How does a binder grip a flat sheet that exposes aromatic rings among charged side chains? It has to cover the rings while giving the neighbouring charges suitable partners. This is the problem posed by a bacterial cold-shock protein, approached here with a helical minibinder of 90 residues.

Target: MVVGKVKWFNESKGYGFIQQEENERDIFVHYSDIEGDGFRTLNEGDSVEFEPIEGPKGLQAKNVRKV

Starting binder: DDYYIYKALLYILEDLLNDIKEAVKDDKEVLKEVEDFIDWIKQIKNKPPSKSDKNEIISFLDKIRKVLVKYNRTDLVKEVDEIKSIIEKQ

Predicted structure:
């Protein structure tokens, strides 16, 4: 698990980018990879934990949760 | 690493460009430019990122942003700015 801050998240499109704290690099997140019940969304500036995983569209954040 | 992040951005950019295409469909000249750029994005999707390709994307986004402001499409302007902020850091 790594930590980062949500750079932006587009609620209508269901995706965004998280800036990783360790290296300041941006990583893609899709709403389906956000943990929780109900409407899965993120807000700019949220602190999150996630697992960086290799996917078909490149590296992306999995098991994203607010901390 | 950067290659994989860039690949995701190209998929996102193609999706945005299709929304822009619909927004400018009555402007024949701009529509053609958008369509040509979509075709180009499809060609480079699985290639390693290049600085010249990144610069071409930024240049087009700057151009189309002005058109979207003129059309009062602040929703699409926001999406352009969001994507540009990621591309510029690559």
């Amino acid at each position: 698990m790594v930590v980062g801050k949500v750079k932006w998240f587009n609620e209508s499109k269901g995706y965004g980018f998280i800036q990783q704290e360790e290296n300041e690099r941006d990583i893609f997140v899709h709403y389906s990879d956000i943990e929780g019940d109900g409407f899965r969304t993120l807000n700019e500036g949220d602190s999150v934990e996630f697992e960086p995983i290799e996917g078909p569209k490149g590296l992306q954040a999995k098991n994203v949760r607010k901390v | 690493d950067d290659y994989y992040i860039y690949k995701a951005l190209l998929y996102i950019l193609e999706d945005l460009l299709n929304d822009i295409k619909e927004a400018v469909k009555d402007d024949k000249e701009v529509l053609k430019e958008v369509e040509d750029f979509i075709d180009w994005i499809k060609q480079i999707k699985n290639k390693p990122p290049s600085k010249s390709d990144k610069n071409e994307i930024i240049s087009f986004l700057d151009k189309i942003r002005k058109v979207l402001v003129k059309y009062n499409r602040t929703d699409l302007v926001k999406e352009v700015d969001e994507i540009k902020s990621i591309i510029e850091k690559q």

Nothing here is measured: every structure and every effect on binding is a computed prediction. Each variant is built on, and compared with, the best design so far, called the incumbent.

## Variant 1

Does binding go down after p.Ile5Val/p.Lys45Ala/p.Glu82Asn/p.Ile86Val?

Result: No, it is predicted to go up, and this becomes the incumbent. On binder helix 4, Val86 still packs against target Trp8, Phe17 and Asp26 but leaves target Lys7, while Asn82 preserves the backbone hydrogen bond with target Trp8. Binder position 5 only grazes the target and 45 stays clear. Smaller side chains may fit more comfortably, but no single change can claim the credit.

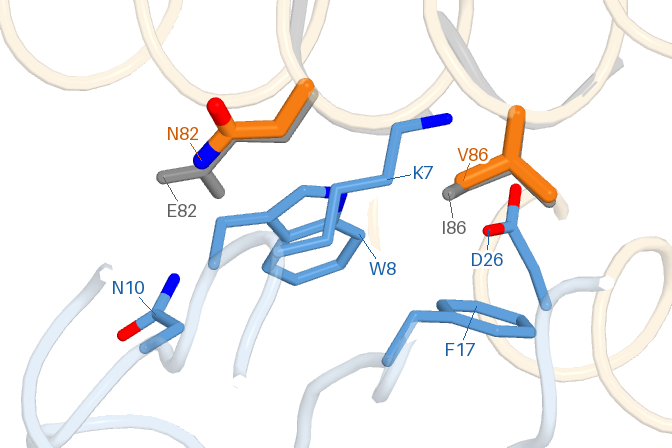
Changes p.Ile86Val/p.Glu82Asn near target Trp8 and Phe17, with old side chains gray, new ones orange and target residues blue. Throughout, dashed lines are the polar contacts of just the one model drawn; a bond that most other predictions lack is treated as absent in the text.

## Variant 2

How would you rate p.Glu79Asp/p.Ile83Val for binding?

Result: Neutral, by prediction, so the incumbent stays. The shorter binder Asp79 forms a hydrogen bond to target Asn10, while binder position 83 still only brushes target Trp8. The new bond brings no evident net benefit.

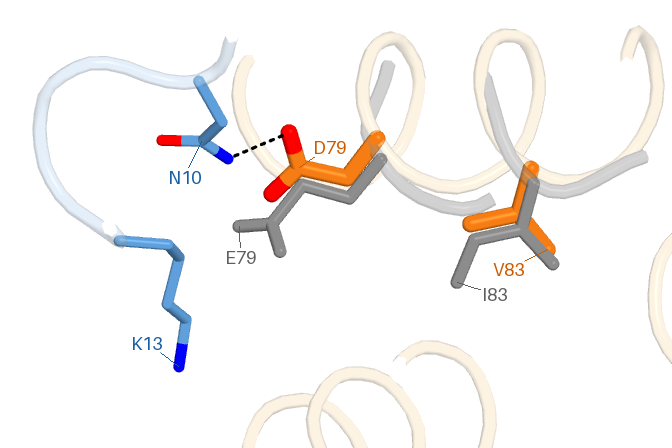
Changes p.Glu79Asp/p.Ile83Val, with target Asn10 and Lys13.

## Variant 3

Is p.Ile12Leu/p.Asn82Lys/p.Val86Ile/p.Lys89Arg a gain or a loss?

Result: Seemingly a large loss, with no reliable complex predicted. In the incumbent, binder positions 12, 82 and 86 all touch target Trp8, and binder Lys89 pairs with target Asp26. Reshaping so much of the interface may be too disruptive, though the culprit is unknown.

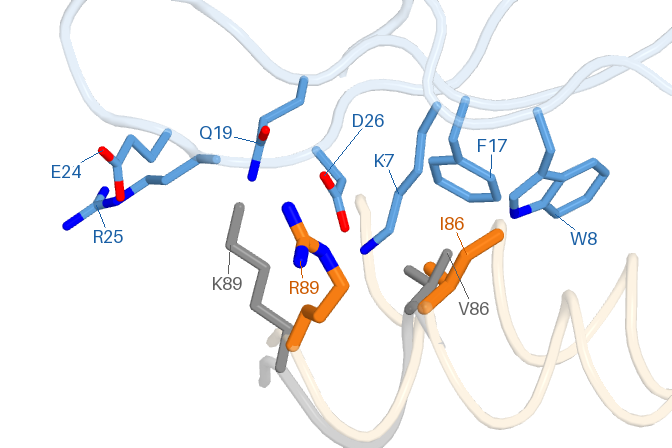
Changes p.Lys89Arg/p.Val86Ile laid onto the incumbent's pose, near target Trp8, Phe17 and Asp26.

## Variant 4

Is p.Tyr4Arg/p.Asn82Thr an upgrade or a downgrade?

Result: A steep predicted downgrade, again without a trustworthy pose. The incumbent's Tyr4, on helix 1, rests against target Leu59, and its Asn82 against target Trp8. A flexible, charged arginine is plausibly a poor substitute for a ring beside leucine.

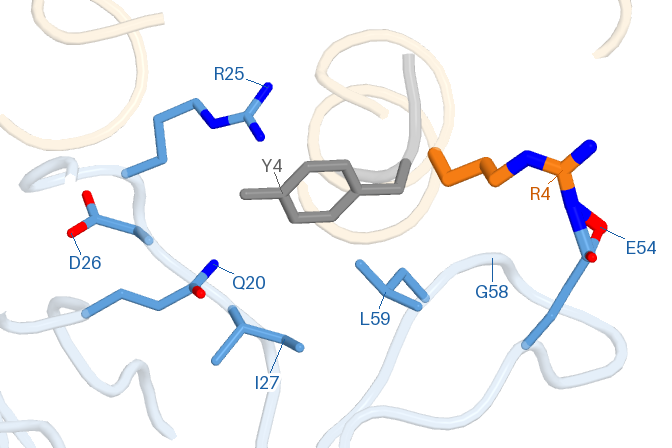
Change p.Tyr4Arg, with target Glu54, Gly58 and Leu59.

## Variant 5

Does p.Tyr4Ile/p.Val86Arg make a better binder?

Result: No, a much worse one by prediction, with no dependable placement. The binder gives up its ring beside target Leu59 and puts a long cation where valine meets target Trp8 and Phe17. Either could be responsible.

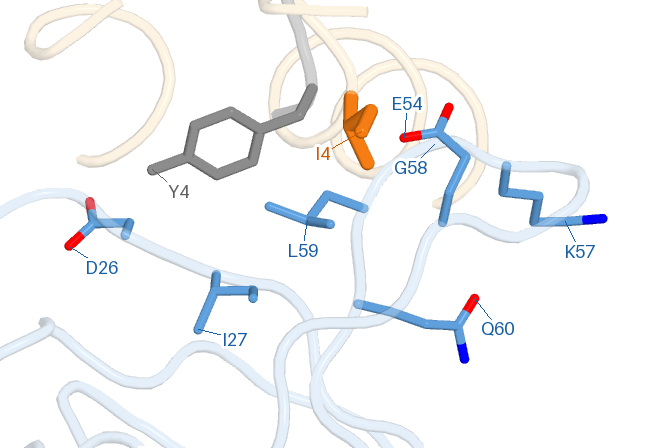
Change p.Tyr4Ile laid onto the incumbent's pose, near target Glu54 and Leu59.

## Variant 6

How does p.Leu9Ala/p.Ile12Val affect the favourability of binding?

Result: It goes up in the prediction, and both changes carry forward. Binder Ala9 largely withdraws from target Phe17, and Val12 leaves target Trp8 but keeps Tyr15, Phe17 and Phe28. Binder Val5, Ala8 and Tyr11 gain packing on target Asp26, Phe17 and Tyr15, respectively. Less bulk may let helix 1 settle against the sheet.

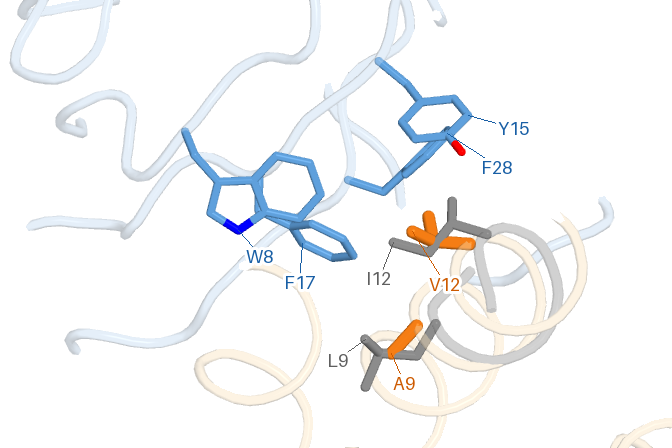
Changes p.Ile12Val/p.Leu9Ala, with target Trp8, Tyr15, Phe17 and Phe28.

## Variant 7

Does binding fall after p.Val86Met/p.Lys89His?

Result: Yes, it is predicted to fall sharply. Binder Met86 touches the same rings as valine, but His89 loses lysine's salt bridge to target Asp26 and hydrogen bond to the target Glu24 backbone. Histidine, shorter and mostly uncharged, is the likelier cause, although binder Asn82 also loses its backbone bond with target Trp8.

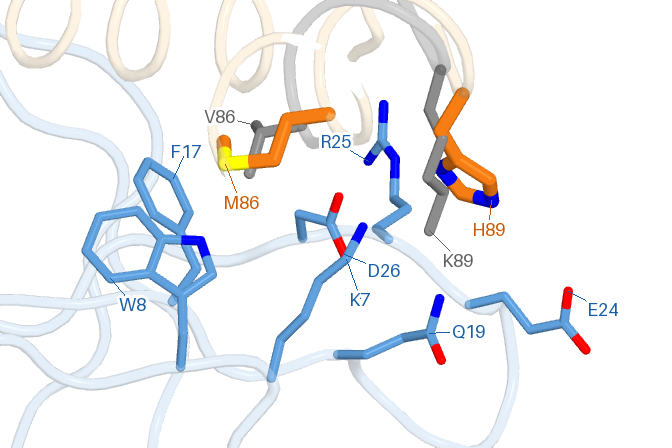
Changes p.Val86Met/p.Lys89His, with target Trp8, Phe17, Glu24 and Asp26.

## Variant 8

How does p.Tyr11Trp/p.Asp15Pro rate?

Result: Harmful, most likely, according to the model. Binder Trp11 keeps target Phe28 and Lys57 but loses Tyr15. Binder Pro15 forfeits aspartate's salt bridge to target Lys13 and hydrogen bond to target Tyr15, and may also strain the helix. Binder Glu79 picks up target Lys13, apparently without making up the difference.

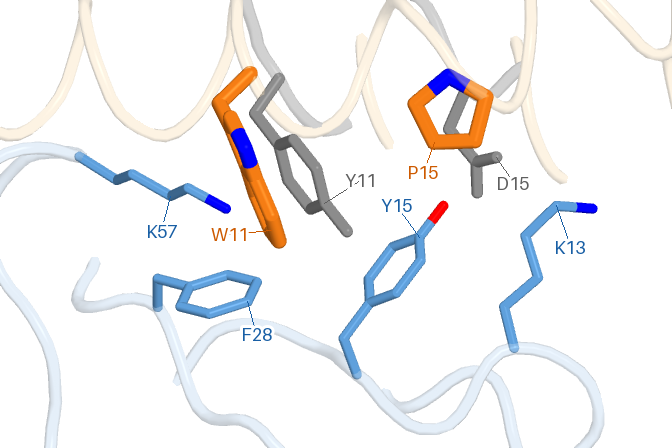
Changes p.Tyr11Trp/p.Asp15Pro, with target Lys13, Tyr15, Phe28 and Lys57.

## Variant 9

Would you call p.Asn82Thr/p.Val86Glu a gain or a loss?

Result: A loss, as modelled. Binder Glu86 gains a salt bridge to target Lys7 and a hydrogen bond to target Trp8, but sits near the like charge of target Asp26. Binder Thr82 loses the backbone bond with Trp8. Repulsion and the cost of stripping water from a carboxylate may outweigh the additions.

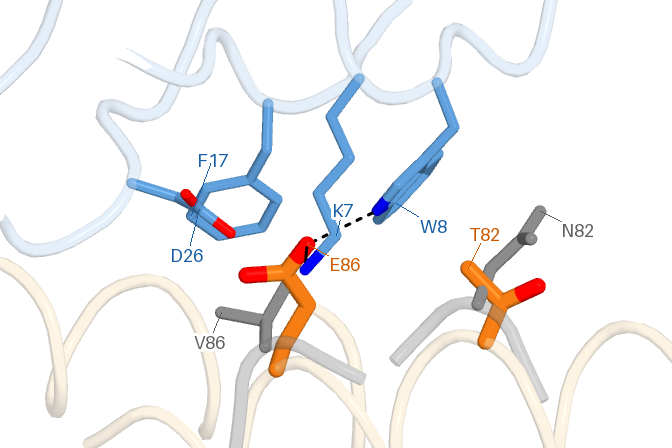
Changes p.Val86Glu/p.Asn82Thr, with target Lys7, Trp8, Phe17 and Asp26.

## Variant 10

Is p.Asp15Ser/p.Lys66Pro an upgrade or a downgrade?

Result: A predicted downgrade. Binder Ser15, short and neutral, only skims target Lys13 and Tyr15, losing both polar links. This second replacement of Asp15 again suggests that its carboxylate matters, but Pro66, away from the target, could also destabilize binder helix 3.

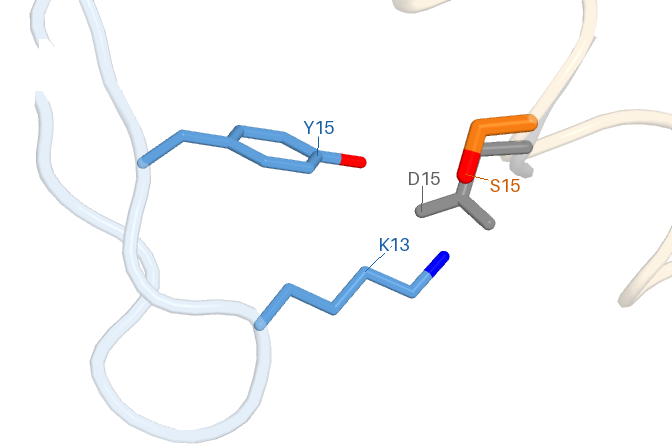
Change p.Asp15Ser, with target Lys13 and Tyr15.

## Variant 11

Is the binder better with p.Asp2Asn/p.Asp19Asn?

Result: No, it is predicted to be far worse. Binder Asn2 gains a hydrogen bond to target Arg25, but Asn19 loses the salt bridge to target Lys13. Since these amides keep roughly the acids' shape, the missing negative charges are the probable explanation.

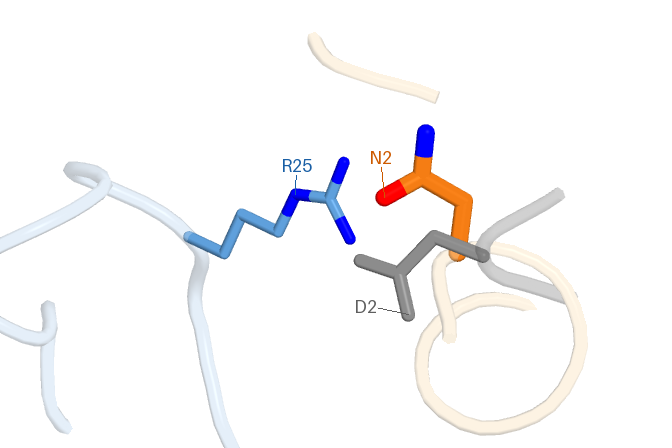
Change p.Asp2Asn, with target Arg25.

## Variant 12

What does p.Asp1Ser/p.Tyr11Pro do to the favourability of binding?

Result: It rises greatly in the prediction, making this the incumbent. Binder position 1 has no lasting contact before or after, and Pro11 abandons tyrosine's packing on target Tyr15, Phe28 and Lys57. Meanwhile, binder Tyr4 trades its hydrogen bond to target Glu54 for a backbone-to-backbone bond with target Leu59, and binder Lys7 engages target Pro56 and Gly58. Proline may reseat the start of helix 1, but similar bonds appear in variant 8, so contacts alone do not explain the gain.

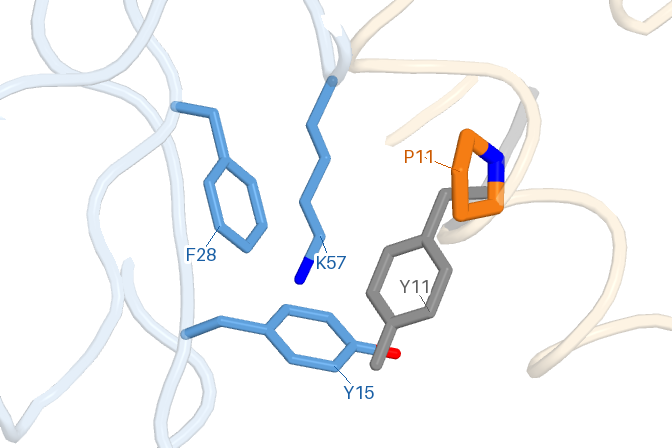
Change p.Tyr11Pro, with target Tyr15, Phe28 and Lys57.

## Variant 13

Does binding decline after p.Glu14Tyr/p.Glu79Asp?

Result: No, it is expected to improve, and both changes are kept. Binder Asp79 again gains a hydrogen bond to target Asn10, while position 14 has no stable contact either way. Because Asp79 is also part of the neutral variant 2, the benefit may depend on Tyr14 or on the altered background.

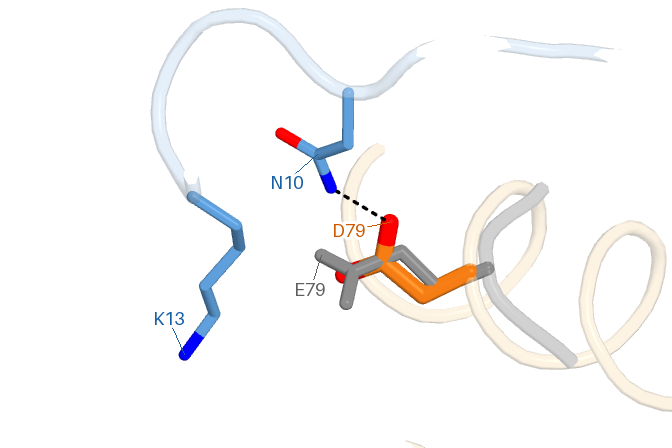
Change p.Glu79Asp, with target Asn10 and Lys13.

## Variant 14

What is your rating of p.Tyr4Trp/p.Val5Leu?

Result: Very harmful, the model suggests. Binder Trp4 touches target Arg25 and Leu59 but loses tyrosine's packing on target Glu54 and Gly58 and its backbone bond with Leu59. Binder Leu5 stays on target Asp26, while Ala8 leaves target Gly58. The added bulk may push helix 1 off this loop.

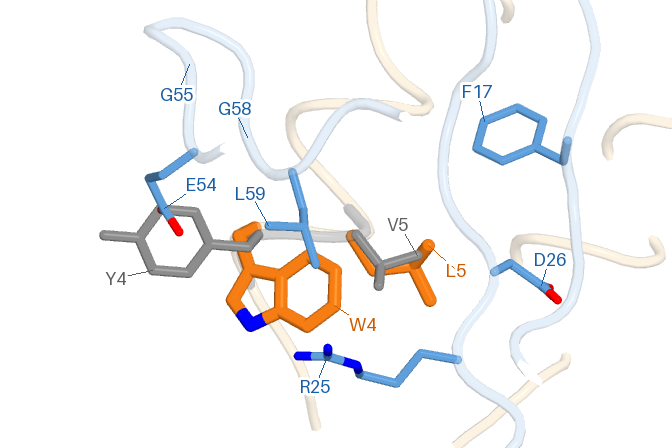
Changes p.Tyr4Trp/p.Val5Leu, with target Arg25, Asp26, Glu54, Gly58 and Leu59.

## Variant 15

Does p.Ala8Gly/p.Asp19Ala bring a gain or a loss?

Result: A large predicted loss. Binder Gly8 lacks the methyl that packs on target Gly58, and glycine tends to loosen helices. Binder Ala19 cannot pair with target Lys13. As in variant 11, losing that salt bridge accompanies a steep drop, though neither variant isolates it.

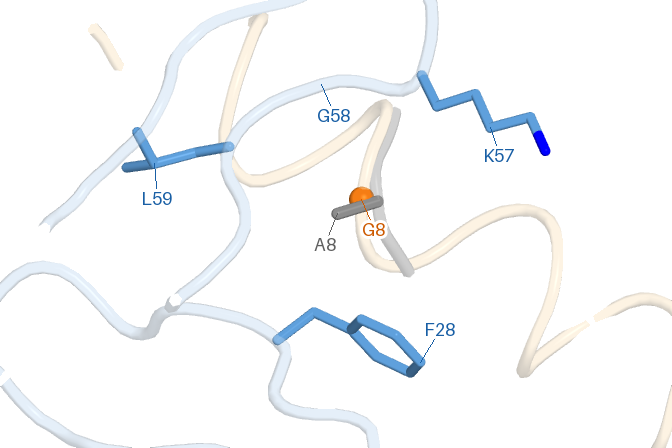
Change p.Ala8Gly, with target Phe28, Lys57, Gly58 and Leu59.

## Variant 16

Is p.Val12Ile/p.Asn82Glu an upgrade or a downgrade?

Result: A severe downgrade by prediction, with no credible pose. The incumbent's Val12 meets target Tyr15 and Phe28, and its Asn82 meets target Trp8. Both changes restore residues that the starting design accommodates, so the intervening changes may have left less room for them.

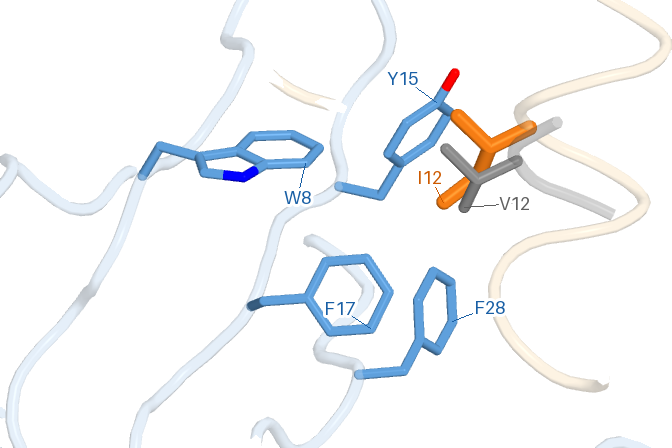
Change p.Val12Ile, with target Trp8, Tyr15, Phe17 and Phe28.

## The resulting design

Variant 13 is the overall best, carrying the changes from variants 1, 6 and 12 with its own. It is predicted to bind far better than the start, with a confidently modelled interface.

Final binder: SDYYVYKAALPVLYDLLNDIKEAVKDDKEVLKEVEDFIDWIKQIANKPPSKSDKNEIISFLDKIRKVLVKYNRTDLVKDVDNIKSVIEKQ

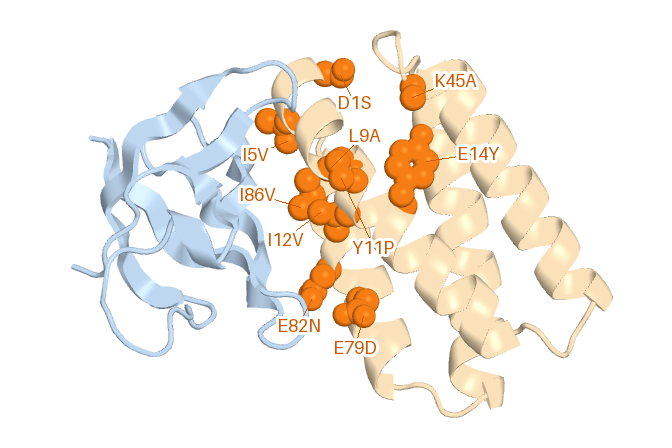
The final complex, with target pale blue, binder pale orange and side chains that differ from the start as orange spheres.

## What this target wants

The predictions favor compact side chains over the target's rings: binder Val12 on Tyr15 and Phe28, Val86 on Trp8 and Phe17, and Asn82 against Trp8. Binder Tyr4 and Ala8 meet the target around Gly58, with Val5 nearby on target Asp26. Small Ala9 and Pro11 accompany gains without carrying the interface themselves.

At the rim, they favor complementary polar groups: binder Asp15 and Asp19 for target Lys13, Asp2 for target Arg25, Lys89 for target Asp26, and Asp79 for target Asn10.

They disfavor replacing binder Tyr4, neutralizing the rim's charges, and putting bulk or charge at binder position 86. Since the changes always come in groups, these preferences remain inferences, and an added contact alone is no promise of better predicted binding.